# Mutating a nanobody against a Rho-GAP domain-containing protein

A histidine, able both to form hydrogen bonds and to pack through its ring, projected from one helix of the target, a Rho-GAP domain-containing protein from Saprolegniaceae. The site around it mixed polar and nonpolar side chains from helices and loops. All structures and changes in binding described here were computed, not measured.

Target sequence: MVLFEACFAPEPPASTCCIGAPYGTSHDLHIYYNYEAARFEVKGDAGRSLGAWNMNQHFNLPITHMPRTELRPYTERIPAVLVMLQHQFALHQGHVMPYIFRESPGKAARDRAIAAINSGTFRGADVDDVRIVADLIKVWFRELPTPLLHRVSMAAMDKFVHSEGTALPDLDPTEHAILLWLADLLLHVASAEKSNHMGIEQLSIILAPNLIRLDTPNPMVAVAASKASVDFLRHFLLERRKELAA

Starting nanobody: QVQLQESGGGLVQAGGSLRLSCAASGGIFATSNMAWFRQAPGKAREFAAGISYDGSSTDYEDSVKGRFTISRDNAKNTMYLQMNSLKPEDTAVYYCAAGDGLLIGLYRAQKWYAYWGKGTQVTVSS

Modelled complex:
């Protein structure tokens, strides 16, 4: 079990935040991920770095309470922690790791990684098992207070599957961009299936449960919802793959 | 801040060779797929060649396949384009492009590349 310090949940009070630099100029601050330094930083209006940004909680927050950063080709900003995890995943060749996303790392190593992320001391050189990075991506989705696909009913999932991708469900633009981000990462992993044994079908099975919450006591409804989410994600990946190939 | 700088362009006679270089700074090179685009006079900027971040995959536009070779040296943060058997229709400004580290597949559309150099002129005379 991963334990987070819950010391950053609400937005900082105006009296103590960036306006608390009593100057009211903090509305122009921008959080971004510095790939060279492997850390979050703050920029002002002139584009000059104002220094490192530390946030002691990157998990179990509403998406609207997280720093987000621009990442092409997405039209909405992506949570900065996902950008950092993606960077580490690429640096450590996660896409060729056998059974990536399916096999979990040791709990102690995962707990240390989360603590380092929350303290701003997480370094690429400290990652000795890329399965930790993959697991943290799953944890991020699973721990969202509101699941990513919360707006998507089973009926909407079924309609999407049977429409051959033309009946995309009603998604918040930011939630849609994050789903596209996940799809692109999973398609990268699937492209190396011969090495990692993780194709679109297996990845959909492993990842879809992290995108929904089964809060029904009825096991028949729970099984149906789980199957619908897997079918939805699989078809979402297939349609995205066609888009990327065009 | 990510910056890309092309070099190696110039004037060459048909049948000749040039080698273009793209030096990257800003810490993104090792995790970015990269590409060369080119823009002939009066034409849209078009994909010429691409290479994955680890160098394991390459892609070439049909008109340059067999004549151009893309490569990268991640230790030097530099991508190369070796251009052989040059033709007058290869005359263009050549641009280095890099993704944001999420561009995992090699894609030809410009929208997948976040960072661009200023370009280097290649002129192939008859």

That histidine, target His188, initially met Tyr53 in the nanobody's second binding loop, CDR2. CDR1 lay against target His87, Ala90 and Leu91, while CDR3 reached the target's Leu71–Pro73 loop, Asp184 and Leu244. Each round mutated the best nanobody so far, termed the template.

## 1. Ala30Ile + Asp100Asn

Ala30 in CDR1 had no stable contact. Asp100 in CDR3 touched target Leu71 and hydrogen-bonded to the Arg72 backbone and, through its own backbone, to Tyr35. The variant was predicted to bind far more strongly and became the template.

In a shifted pose, Ile30 met target Leu91, while Asn100 kept the Arg72 bond and added one to Gln86. Nanobody Asp54 gained a bond to target His95, and nanobody Leu102 reached target Asp184 and Leu185. Neither mutation could be credited alone.

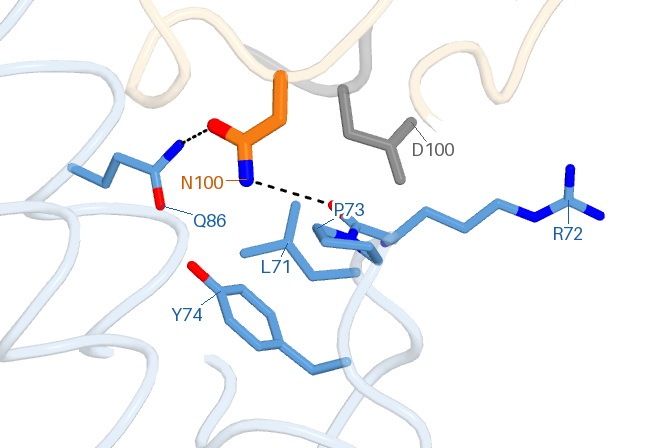
Asp100Asn, with the old side chain gray, the new one orange, and target residues including Arg72 and Gln86 blue. Dashes in these pictures mark polar contacts in a single prediction; some don't hold up in repeat predictions, and the text doesn't count them.

## 2. Trp112Asp

Trp112 in CDR3 rested against target Pro73. The mutation seemed to diminish predicted affinity greatly and was discarded.

Asp112 only grazed target Arg72 and Pro73, and nanobody Ile104 and Tyr107 replaced Leu106 against target Leu244. The broad indole ring may have helped position CDR3 in this particular template.

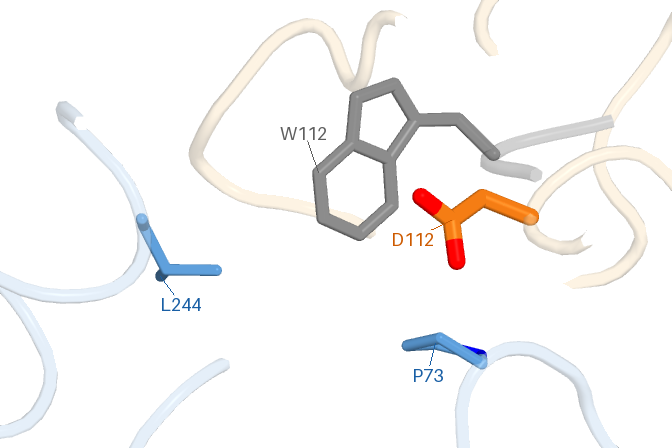
Trp112Asp beside target Pro73 and Leu244.

## 3. Ile28His + Gly101Lys

Ile28 in CDR1 lay against target Tyr35, and Gly101 in CDR3 brushed target His188. Following these mutations, the modelled nanobody bound far more weakly, and the template stood.

No reliable pose emerged. Lost nonpolar packing or crowding by the long lysine might have been responsible, but the two could not be separated.

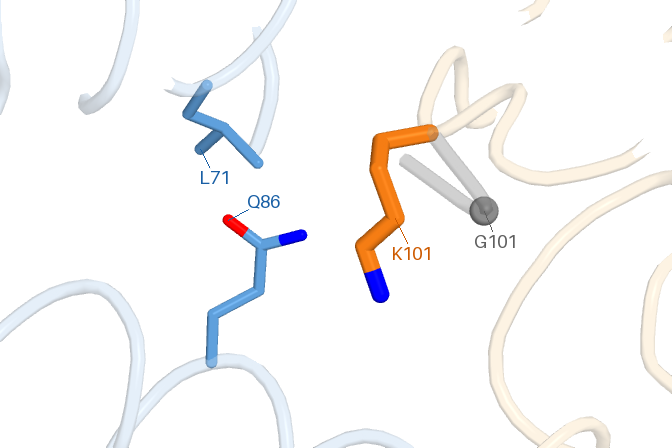
Gly101Lys laid onto the earlier design's pose, with target Leu71 and Gln86.

## 4. Asp54Glu + Asn100Arg

Asp54 in CDR2 hydrogen-bonded to target His95, and Asn100 to target Gln86 and the Arg72 backbone. With both replaced, the nanobody was expected to bind far less tightly, and neither mutation was kept.

The pose changed and those bonds disappeared. Glu54 touched target Ala90, while Arg100 lay against target Arg72. Repulsion between the arginines plausibly contributed, although the longer acid at position 54 might also have mattered.

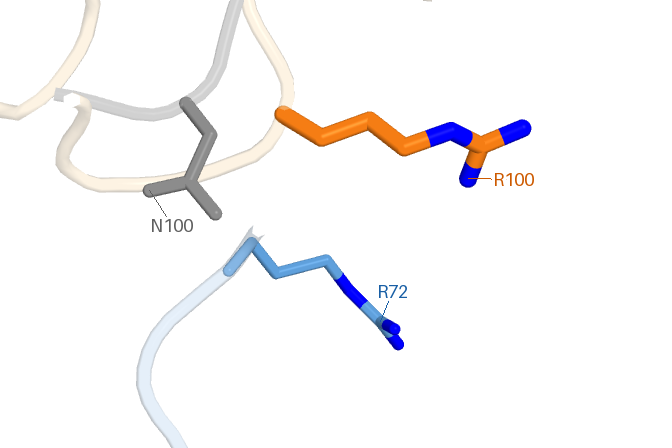
Asn100Arg near target Arg72, with the old binder laid onto the new pose.

## 5. Ile104Thr

Ile104 in CDR3 leaned on target His188. When binding was computed, the variant bound more strongly than the template and replaced it.

Thr104 hydrogen-bonded to that histidine. Threonine retains isoleucine's branching but offers a hydroxyl, which probably suited the polar imidazole better. Nanobody Leu102 and Trp112 also gained target Trp181 and Leu244 respectively, although some packing on target Leu91 and Asp184 was lost.

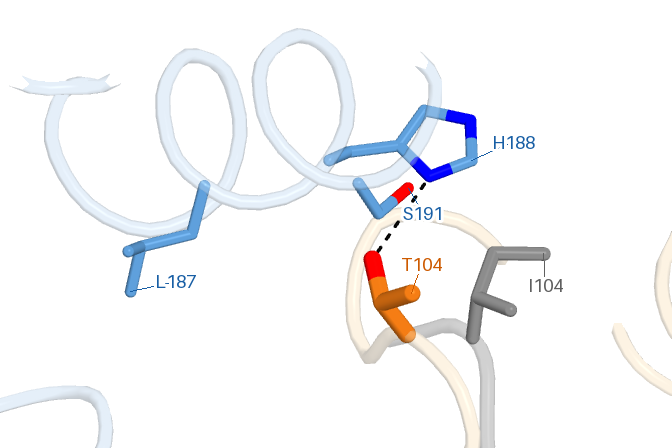
Ile104Thr with target Leu187, His188 and Ser191.

## 6. Asn100Asp

Asn100 still linked target Gln86 and the Arg72 backbone. Restoring the original aspartate appeared to reduce computed affinity sharply, so asparagine stayed.

The variant could not be placed with confidence. Asparagine's amide can donate hydrogen bonds, whereas the similarly sized carboxylate ordinarily only accepts them and is costly to bury. A neutral donor therefore seemed preferable here.

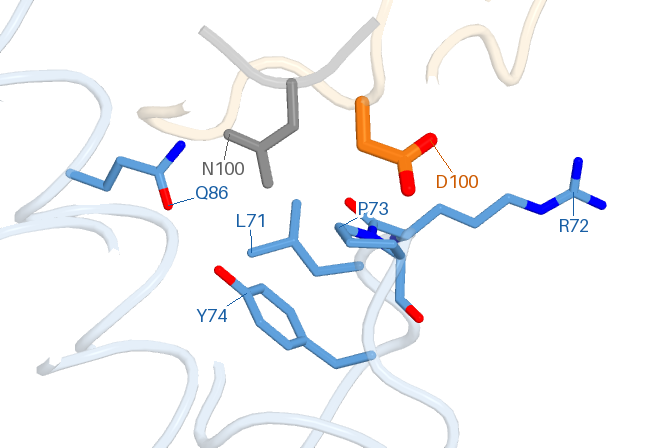
Asn100Asp laid onto the earlier design's pose, with target Leu71 to Tyr74 and Gln86.

## 7. Gly27Met

Gly27 in CDR1 skimmed target Tyr35, Glu36 and His87. Following the mutation, predicted binding was weaker, and glycine was retained.

Met27 found no lasting partner, although nanobody Leu103 regained target Asp184. The contacts explained little; the loop may have benefited from glycine's flexibility.

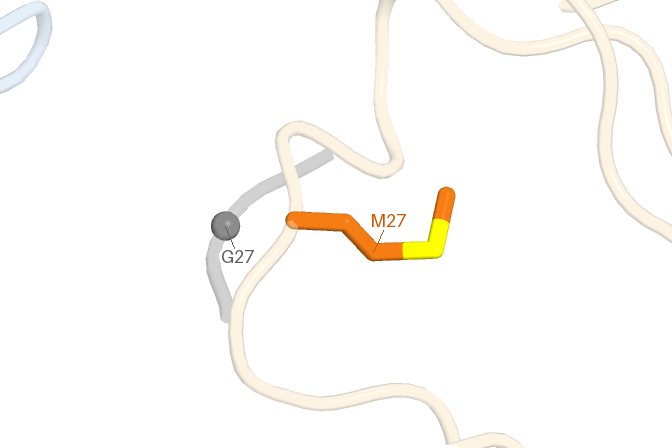
Gly27Met, with the old binder laid onto the new pose and no target residue near enough to draw.

## 8. Leu102His

Leu102 in CDR3 nestled among target Gln86, Trp181, Asp184 and Leu185. With histidine there, the nanobody was expected to bind much less tightly, and the template was unchanged.

His102 hydrogen-bonded to target Gln86 but lost Trp181, and the CDR2 bonds from Tyr53 to target His188 and from Asp54 to target His95 disappeared. A new polar bond apparently could not replace leucine's fit in this partly hydrophobic pocket.

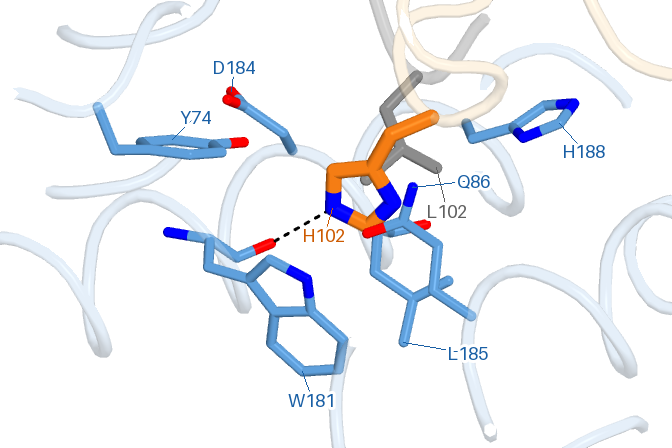
Leu102His among target residues including Gln86, Trp181, Asp184 and Leu185.

## 9. Tyr53Trp

Tyr53 packed against target Ala90 and His188 and hydrogen-bonded to both His95 and His188. Assessed for binding, the variant was predicted to be far weaker and was dropped.

Trp53 lay against target Gln93 instead. Larger and lacking a hydroxyl, tryptophan probably could not bridge the two histidines.

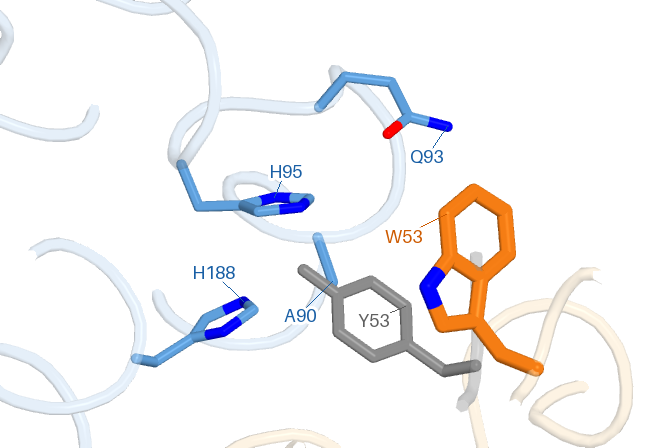
Tyr53Trp with target Ala90, Gln93, His95 and His188.

## 10. Asn100Leu

The template's Asn100 bonded to target Gln86 and the Arg72 backbone. Leucine seemed to lower modelled affinity and was not adopted.

Leu100 packed against target Leu71 and Gln86 but made neither bond, and nanobody Leu102 lost target Trp181. The penalty was milder than with aspartate, suggesting that this position tolerated a nonpolar group better than a negative charge.

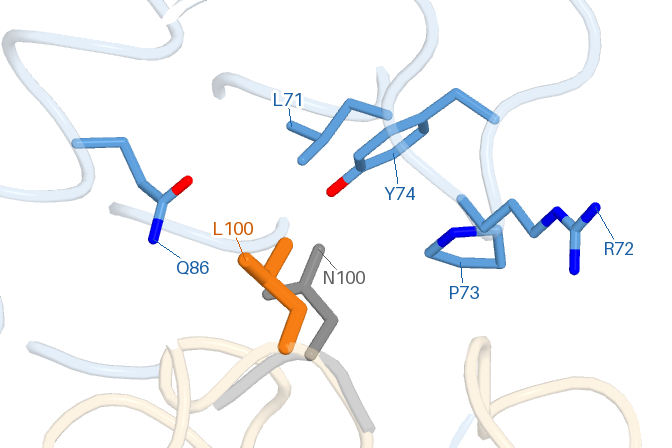
Asn100Leu beside target Leu71 to Tyr74 and Gln86.

## 11. Gly101Pro

Gly101 made only glancing contact with target His188. Following the mutation, the nanobody was predicted to bind more strongly and became the template.

Pro101 settled against target Ala90, while nanobody Thr31 gained a hydrogen bond to target His87 and recovered contact with Leu91. Proline's compact ring likely added nonpolar packing and may have stiffened CDR3 in a suitable shape.

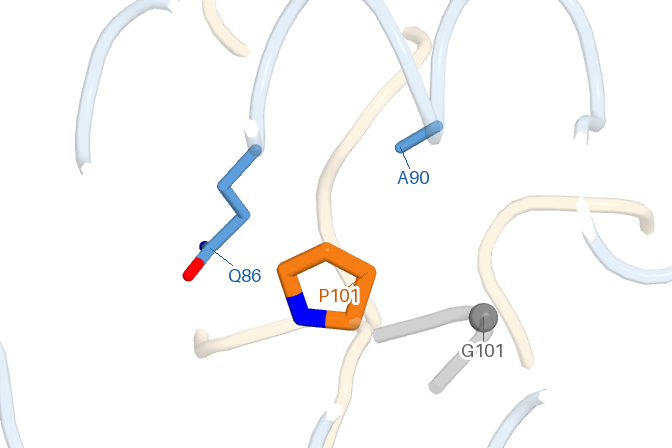
Gly101Pro with target Gln86 and Ala90.

## 12. Thr31Val

Thr31 in CDR1 touched target His87, Ala90 and Leu91, hydrogen-bonding to the first. With valine, the nanobody was expected to bind about as tightly as the template, which was kept.

Val31 lost the bond but preserved the packing and added target Tyr35, while nanobody Ile30 lost target Leu91. The small branched shape seemed to matter more than the hydroxyl.

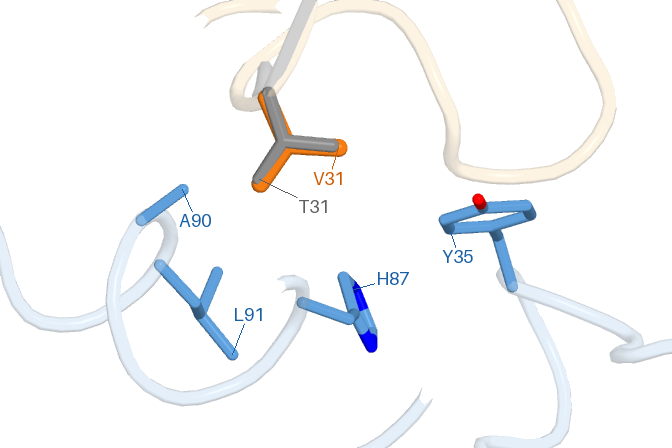
Thr31Val with target Tyr35, His87, Ala90 and Leu91.

## 13. Trp112Asp

Trp112 now contacted both target Pro73 and Leu244. In the computed assessment, the variant bound about as strongly as the template, but it was not carried forward.

Asp112 again scarcely reached target Arg72 and Pro73, so its contacts did not explain the contrast with round 2. Nanobody Thr104 and Pro101, acquired since, may have made CDR3 less dependent on tryptophan.

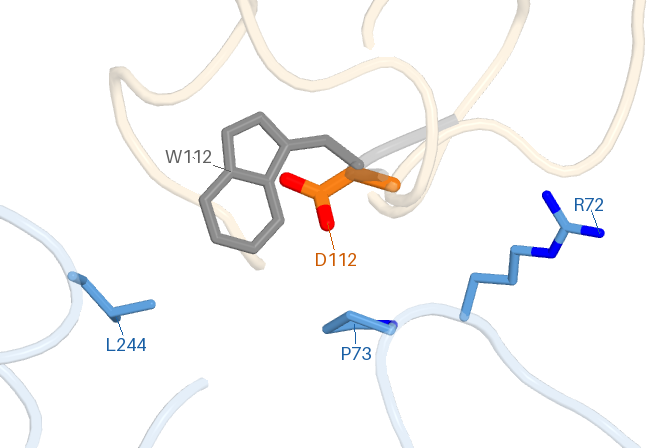
Trp112Asp with target Arg72, Pro73 and Leu244.

## 14. Leu103Ile + Trp112Asp

Leu103 in CDR3 touched target Pro73 and Asp184, and Trp112 touched target Pro73 and Leu244. The pair appeared to diminish predicted affinity severely and was rejected.

No dependable pose was obtained. Because Trp112Asp alone had been tolerated in this template, the result implicated isoleucine's branching near the backbone, or the simultaneous disturbance of two partners of target Pro73.

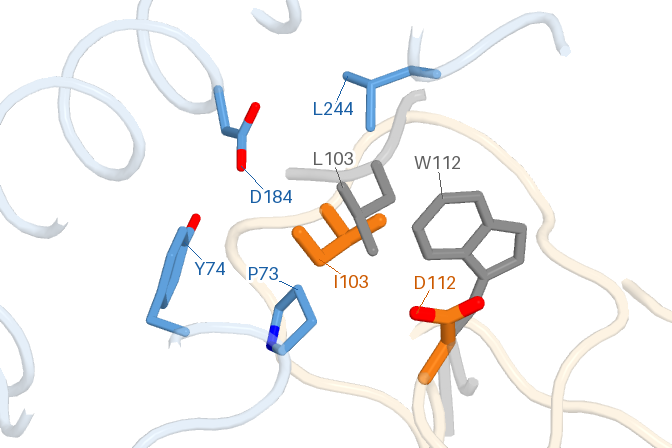
Leu103Ile + Trp112Asp with target Pro73, Tyr74, Asp184 and Leu244.

## The resulting design and the site's preferences

The best design came from round 11. It carried Ala30Ile + Asp100Asn + Gly101Pro + Ile104Thr and was predicted to bind far more strongly than the start, through a confidently modelled interface.

Final nanobody: QVQLQESGGGLVQAGGSLRLSCAASGGIFITSNMAWFRQAPGKAREFAAGISYDGSSTDYEDSVKGRFTISRDNAKNTMYLQMNSLKPEDTAVYYCAAGNPLLTGLYRAQKWYAYWGKGTQVTVSS

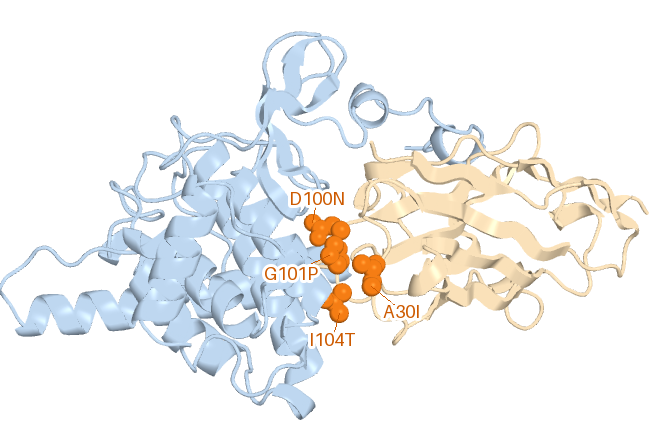
The final complex, with the target pale blue, the binder pale orange, and side chains differing from the start as orange spheres.

The predictions favored a closely fitted CDR3: a neutral amide at 100 for target Gln86 and the Arg72 backbone, proline at 101 against target Ala90, leucine at 102 beside target Trp181 and Leu185, and a small hydroxyl at 104 for target His188. In CDR2 they favored Tyr53 bridging target His95 and His188. Nanobody position 31 accepted threonine or valine, whereas the value of Trp112 depended on the surrounding sequence.

They disfavored aspartate or leucine at nanobody position 100, histidine at 102, tryptophan at 53 and methionine at 27. Nanobody His28, Glu54, Arg100, Lys101 and Ile103 appeared only in unfavorable pairs and warranted more tentative avoidance. Overall, the modelled site rewarded compact, uncharged side chains that supplied hydrogen bonds without sacrificing nonpolar packing.